Side-chain replacements in a nanobody against a histidine kinase domain protein

The target was a signal transduction histidine kinase dimerisation/phosphoacceptor domain-containing protein from Chloroflexota.

Target sequence: MAEHHQAPDSHPWAELTAPQTLSLLLHELYAPVSALGDQVSRLTDETLDDGERTEIIGHMRARIDDLSRLVVLLKRYLDDYPMPD

Starting nanobody, numbered sequentially along the chain: DVQLVESGGGLVQAGGSLRLSCAASGFTDSTIIQYWGRQAPGKGREWVSMIAGLSGFTAYASSVKGRFTISRDNAKNTLYLQMNNLKPEDTALYYCVKLAFPSGSSPYDPEYKHYWGQGTQVTVSS

Predicted complex (target, then binder):
Amino acid sequence: MAEHHQAPDSHPWAELTAPQTLSLLLHELYAPVSALGDQVSRLTDETLDDGERTEIIGHMRARIDDLSRLVVLLKRYLDDYPMPD
Amino acid sequence: DVQLVESGGGLVQAGGSLRLSCAASGFTDSTIIQYWGRQAPGKGREWVSMIAGLSGFTAYASSVKGRFTISRDNAKNTLYLQMNNLKPEDTALYYCVKLAFPSGSSPYDPEYKHYWGQGTQVTVSS
């Protein structure tokens, strides 16, 4: 049922003004960037075992995926943005 | 499968308050954005309020800013809209929407899906 409610390809940010979109993007970037910084710091701990290191690396990959998706959303947003003249 | 069900609508006098809920059920994809929209009789759909998927950043349409508050409870998979100081022009069918990246979607060329609720009626009498 839920998948039957899929809508056409309107951009997720389409209803926002430009200042709202910039504010949203700033906040959405902050979380994964901050998490990556913390995770890099944790990897310098020489007391980590292999399981802990593998877990941290997995979390870092997920944060990079979050950033990759944001980059693509922004690119698609800019491709659709009406340009005067 | 994901299903969105709104509740909490009803008849209220001008100046009153209502709290809408939007319960999500099923496996949750990565959320891009959630929002409330509304549709008054004989009018097009109007965006009301949003909350961002990762950060929880919120934004509001100018017509409701200062009176409505969007929030969510991730443990209950529920989105809320607190509506205060209601006016007759707030009368509409209110619906929630969720945009998400489906599980397994490539981060380099991601698809996203829209999920819609059926809506809950809010009627504000003067």

All structures and binding outcomes described here were predicted by computation, and none was measured.

The first step made the replacements F57→Y, P107→G and Y112→F in the starting nanobody, and the variant ranked far lower. It could not be placed reliably on the target. Originally, F57 in CDR2 had rested on target S23, L24 and H27, while in CDR3, P107 had met target D65 and R69, and Y112 target P12 and L73. Glycine may have loosened the loop, or the hydroxyl of Y112 may have mattered.

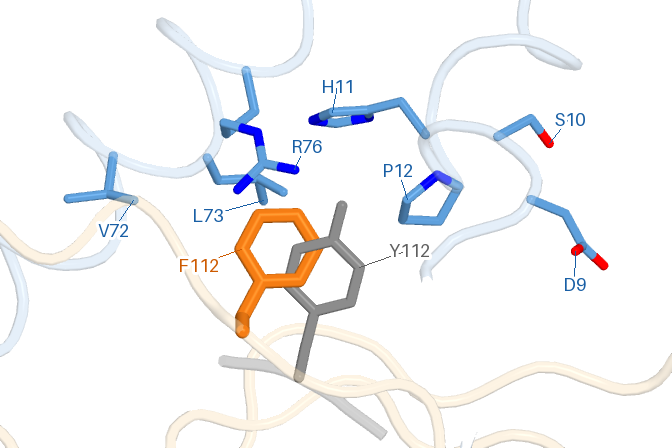
Y112→F, with the old side chain in gray, the new one in orange and target residues including S10, P12 and L73 in blue. These views use one predicted model apiece and draw its polar contacts as dashes; the text follows the consensus of the predictions, so the two can differ.

The next pair, F101→K and Y115→R, also ranked far lower and left the binding mode uncertain. Binder F101 had lain against target R69 and L73, and Y115 against target E3. Lysine removed a ring and brought positive charge toward an arginine, a plausible but unisolated cause.

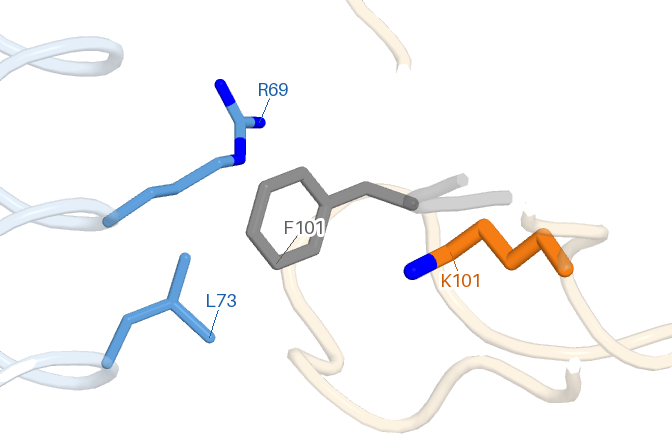
F101→K overlaid on the earlier pose, beside target R69 and L73.

With L99→N, K113→G and Y115→L, the design ranked far lower than the start. No dependable complex emerged. Binder L99 had covered target P12, a nonpolar ring that an amide probably suits poorly, and leucine took away the aromatic surface next to target E3. Binder K113 had lacked a steady partner, although glycine could have made CDR3 more flexible.

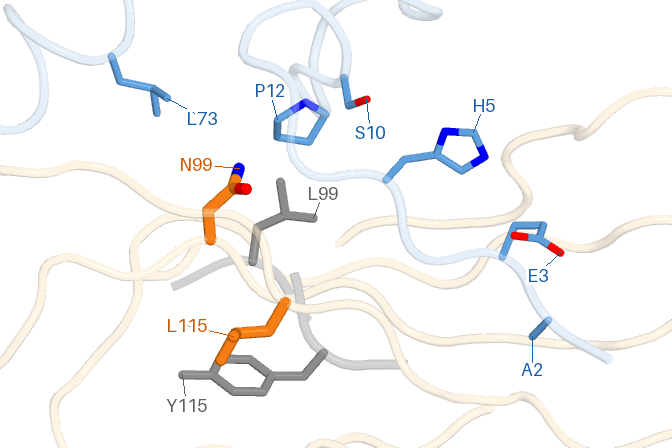
L99→N and Y115→L near target E3, H5 and P12.

The fourth step combined F57→V, L99→S and Y112→M and ranked far lower. The new contacts could not be established. Each replacement removed a ring or shortened a side chain, which presumably thinned the packing over target L24, P12 and L73.

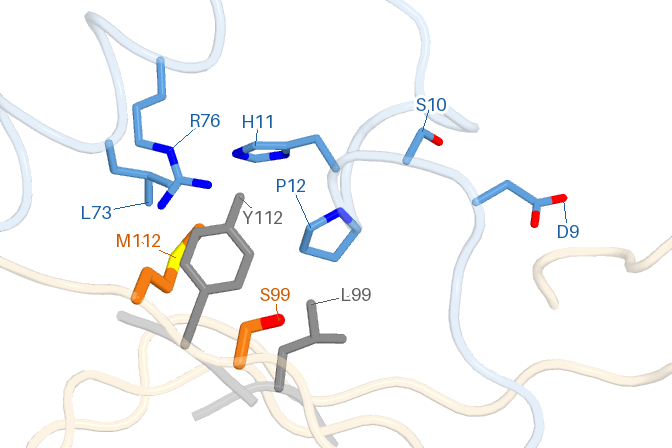
Y112→M and L99→S with target P12, L73 and their neighbours.

P107→W together with Y112→H likewise ranked far lower, with no trustworthy placement. Tryptophan exchanged a compact, rigid residue for a bulky one beside target D65 and R69, while histidine offered target P12 and L73 a smaller, more polar ring. Either could have been responsible.

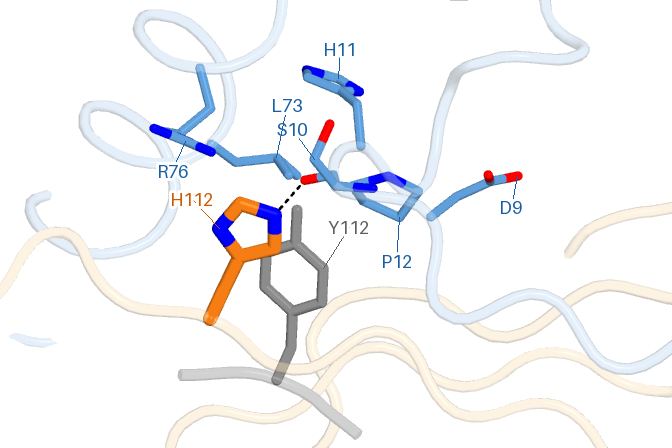
Y112→H near target S10, P12 and L73.

A variant carrying F57→Y, L99→I and P110→W ranked about level with the start, which remained the current lead. Y57 kept the packing on target S23, L24 and H27, and I99 stayed on target P12. W110 still met target V72 but gave up proline's contact with target R69 and its backbone hydrogen bond to target R76. Binder D109 lost its salt bridge to that same R76 and A59 left target Q20, whereas I32 reached target L73. The tolerance of Y57 here suggested that the first step had suffered mainly from its other replacements.

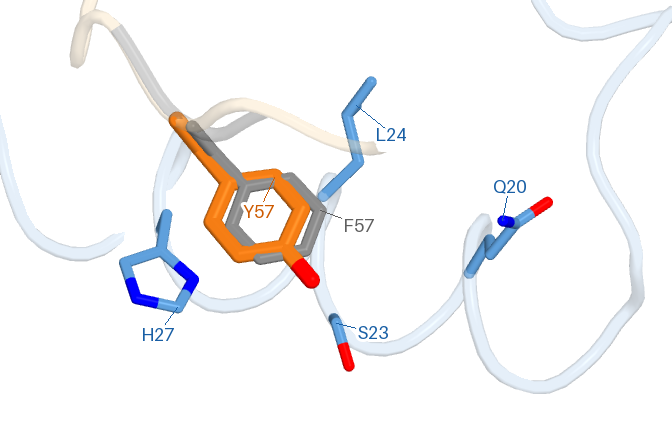
F57→Y against target Q20, S23, L24 and H27.

The seventh step, G53→A with Y115→F, ranked lower. Alanine, like glycine, only grazed target E28. F115 no longer held the contact with target E3, and binder M50 lost its packing on target L16. These losses may explain the decline, though neither replacement was tested alone.

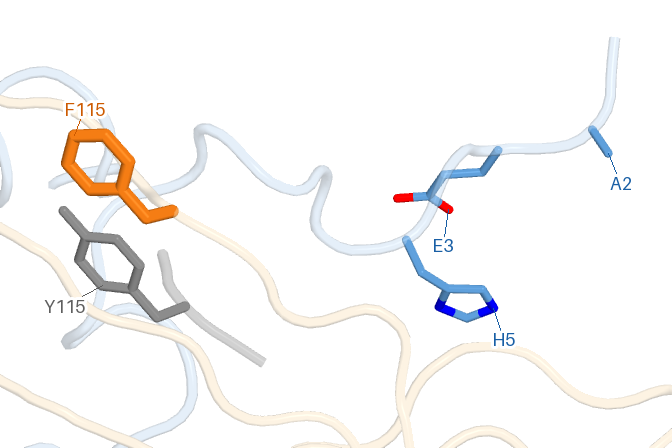
Y115→F beside target A2, E3 and H5.

Introducing S55→T and Y108→R gave a design that ranked far lower and had no well-defined pose. Binder S55 had fitted against target H27 and E28, hydrogen bonding to the glutamate through both backbone and side chain, and threonine's extra methyl may have crowded this arrangement. Y108 had rested on target S68, so an arginine there might also have been repelled by the adjacent R69.

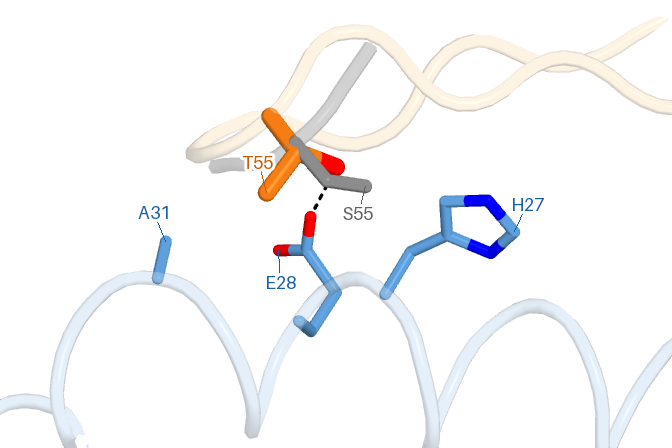
S55→T with target H27, E28 and A31.

The ninth step introduced I32→V, F101→Y and H114→K; the variant ranked higher and became the current lead, carrying all three forward. V32 in CDR1 retained the contact with target P12. Y101 stayed on target R69 but no longer packed against target L73. K114 exchanged a hydrogen bond to target S10 for glancing contacts with target H5, Q6, A7 and S10, and binder P110 gained packing on target R76. These mixed changes did not clearly explain the improvement.

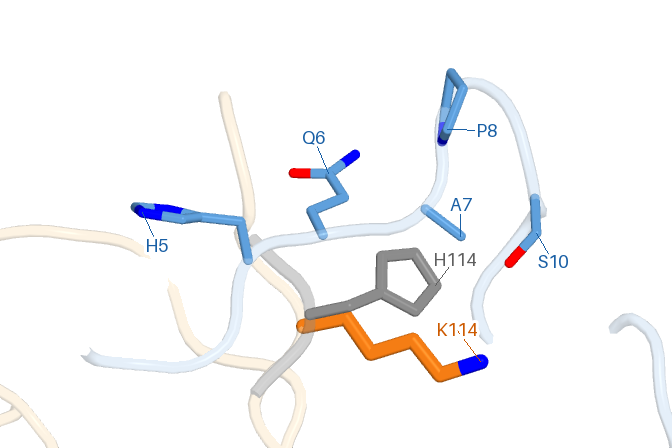
H114→K among target H5, Q6, A7, P8 and S10.

Added to this new lead, L54→R and K113→Y ranked lower. L54 had packed on target E28, P32 and D66, with a backbone hydrogen bond to the glutamate. Arginine formed a salt bridge with target D66, but lost the other contacts and came close to the like charge of target R63. Y113 settled on target H5, where lysine had only brushed target Q6. Elsewhere, binder S105 and P107 made backbone hydrogen bonds to target R69 and S68 respectively, Y112 reached target P8, and P110 lost its packing on target R76. The costs at position 54 probably outweighed the gains.

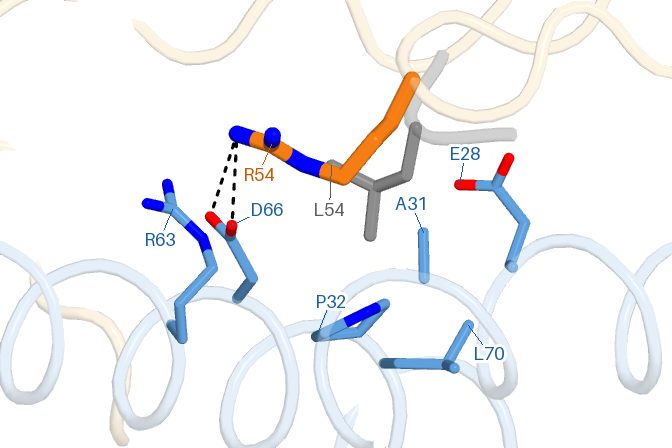
L54→R near target E28, P32, R63 and D66.

The combination of F57→P, Y101→H and Y112→V ranked far lower than the current lead, and its placement was unreliable. In the lead, Y112 hydrogen bonded to the backbone of target S10 while covering target P12 and L73, a double role that valine could not fill. Proline removed the ring lying on target S23, L24 and H27 and may have distorted CDR2, while histidine offered target R69 less surface.

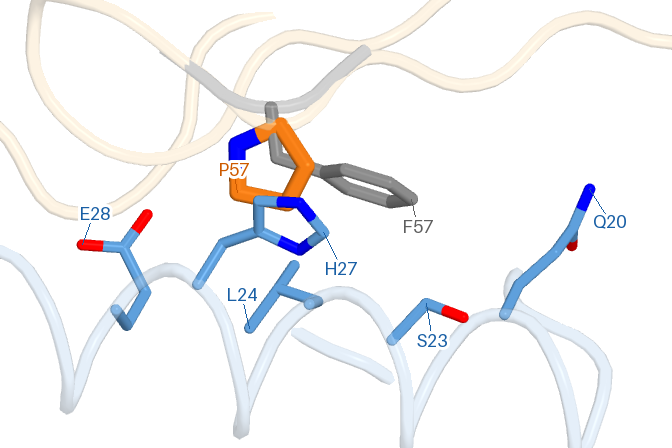
F57→P overlaid on the earlier pose, with target S23, L24 and H27.

In the twelfth step, S55→L, F57→W and P110→F ranked far lower. No credible complex was obtained. All three added bulk at established contacts, so crowding was a reasonable inference. Leucine also removed the hydroxyl bonded to target E28, and phenylalanine replaced a proline that had fitted against target R69, V72 and R76.

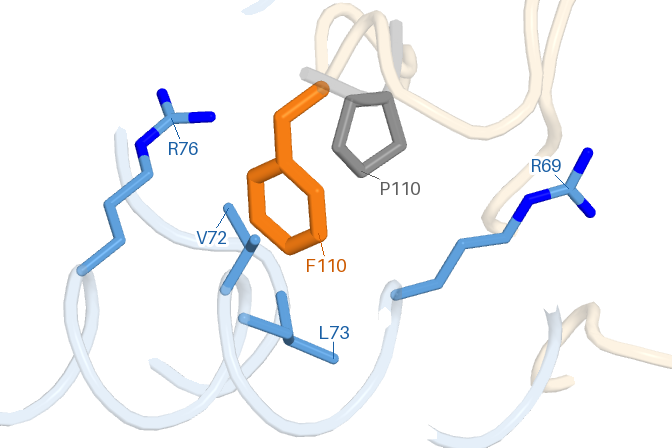
P110→F beside target R69, V72, L73 and R76.

The design with A59→P, Y101→D and Y112→N ranked far lower too, leaving its contacts unresolved. Aspartate might have been expected to pair with target R69, but any such benefit did not rescue the variant. The loss of both CDR3 rings was a possible cause, as was backbone strain from proline where A59 had met target Q20.

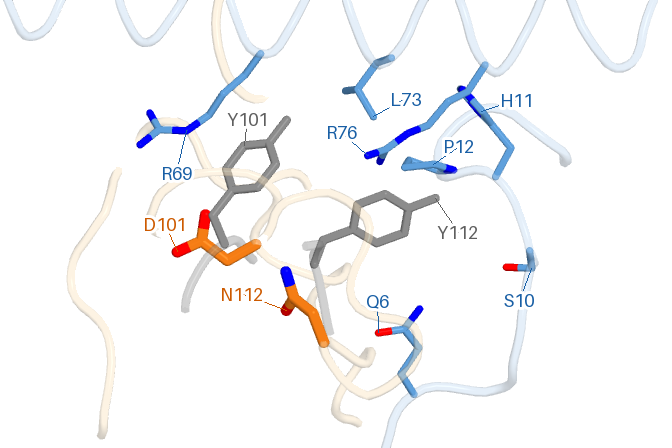
Y112→N and Y101→D overlaid on the earlier pose, near target P12, R69 and L73.

Three replacements in CDR2, A52→R, G56→R and F57→D, ranked far lower and yielded no convincing pose. A52 had sat against target L24 and E28, and G56 had just reached the latter. Although arginine complements glutamate in charge, these positions probably lacked room for it. Aspartate also put a charge where F57 had covered the nonpolar target L24.

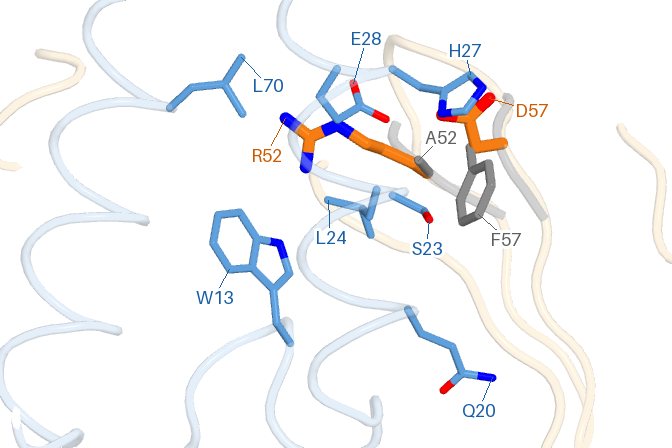
A52→R and F57→D overlaid on the earlier pose, with target L24, H27 and E28.

Pairing A52→I with Y101→E again ranked far lower, without a reliable model of the complex. Isoleucine kept the nonpolar character next to target L24 but may have been too large. Glutamate removed the ring on target R69, and the result was consistent with packing mattering more there than opposite charge.

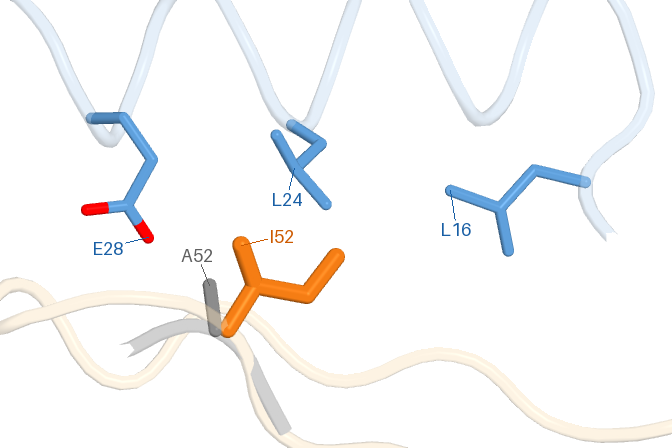
A52→I overlaid on the earlier pose, beside target L16, L24 and E28.

The sixteenth step made L99→F and K113→Y, and the variant ranked higher, so both were kept. F99 preserved leucine's contact with target P12, now with an aromatic face of the kind that often suits proline. Y113 packed on target H5 and Q6, in place of lysine's marginal contact. Binder I33 joined the packing on target P12, Y112 reached target P8, and the S105 backbone hydrogen bonded to target R69. Fuller coverage of the target's N-terminal loop was a likely explanation, but Y113 had also appeared in a lower-ranked variant, and neither replacement could be credited alone.

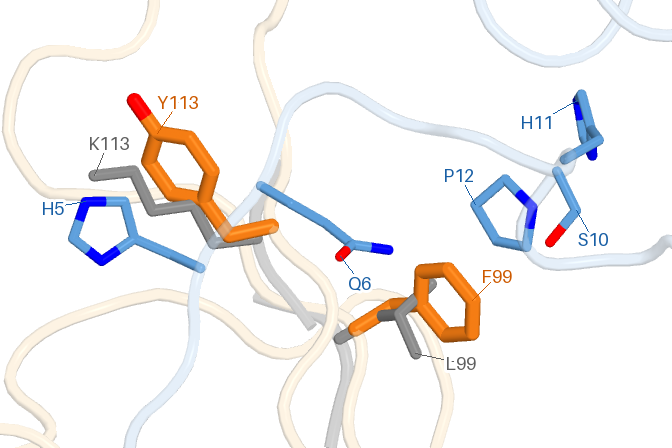
K113→Y and L99→F with target H5, Q6 and P12.

This design was the best overall. It carried I32→V, L99→F, F101→Y, K113→Y and H114→K, ranked higher than the start and had a confidently predicted interface.

Final sequence: DVQLVESGGGLVQAGGSLRLSCAASGFTDSTVIQYWGRQAPGKGREWVSMIAGLSGFTAYASSVKGRFTISRDNAKNTLYLQMNNLKPEDTALYYCVKFAYPSGSSPYDPEYYKYWGQGTQVTVSS

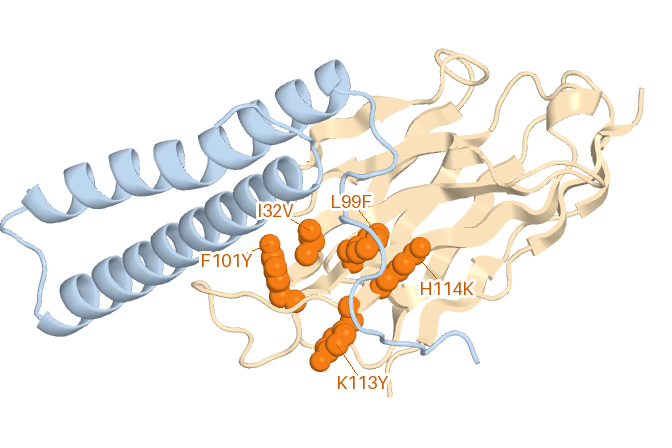
The whole final complex, with the target in pale blue, the binder in pale orange and side chains that differ from the start as orange spheres.

Taken together, the predictions favored nonpolar and aromatic cover for the target's N-terminal loop, although every step changed several residues and preferences at single positions remained inferences. Binder V32, I33, F99 and Y112 gathered around target P12, while Y113, Y115 and W116 lay along target H4 to Q6. Every variant that replaced Y112 or Y115, or made position 99 polar, ranked lower or far lower. On the target helix from Q20 to E28, supported by binder W47 and M50, the predictions favored small residues at binder positions 52, 53 and 56, leucine at 54, serine at 55 to hydrogen bond with target E28, and phenylalanine or tyrosine at 57.

Along the target helix from D65 to R76, they favored phenylalanine or tyrosine at binder position 101 and proline at 107. The best design also kept binder P110 and the salt bridge from D109 to target R76, although one variant lost both and ranked about the same. The changes to avoid were added bulk or charge at the small CDR2 positions, arginine near target R63, and the exchange of a packed aromatic ring for a charged side chain, even where the target offered an opposite charge.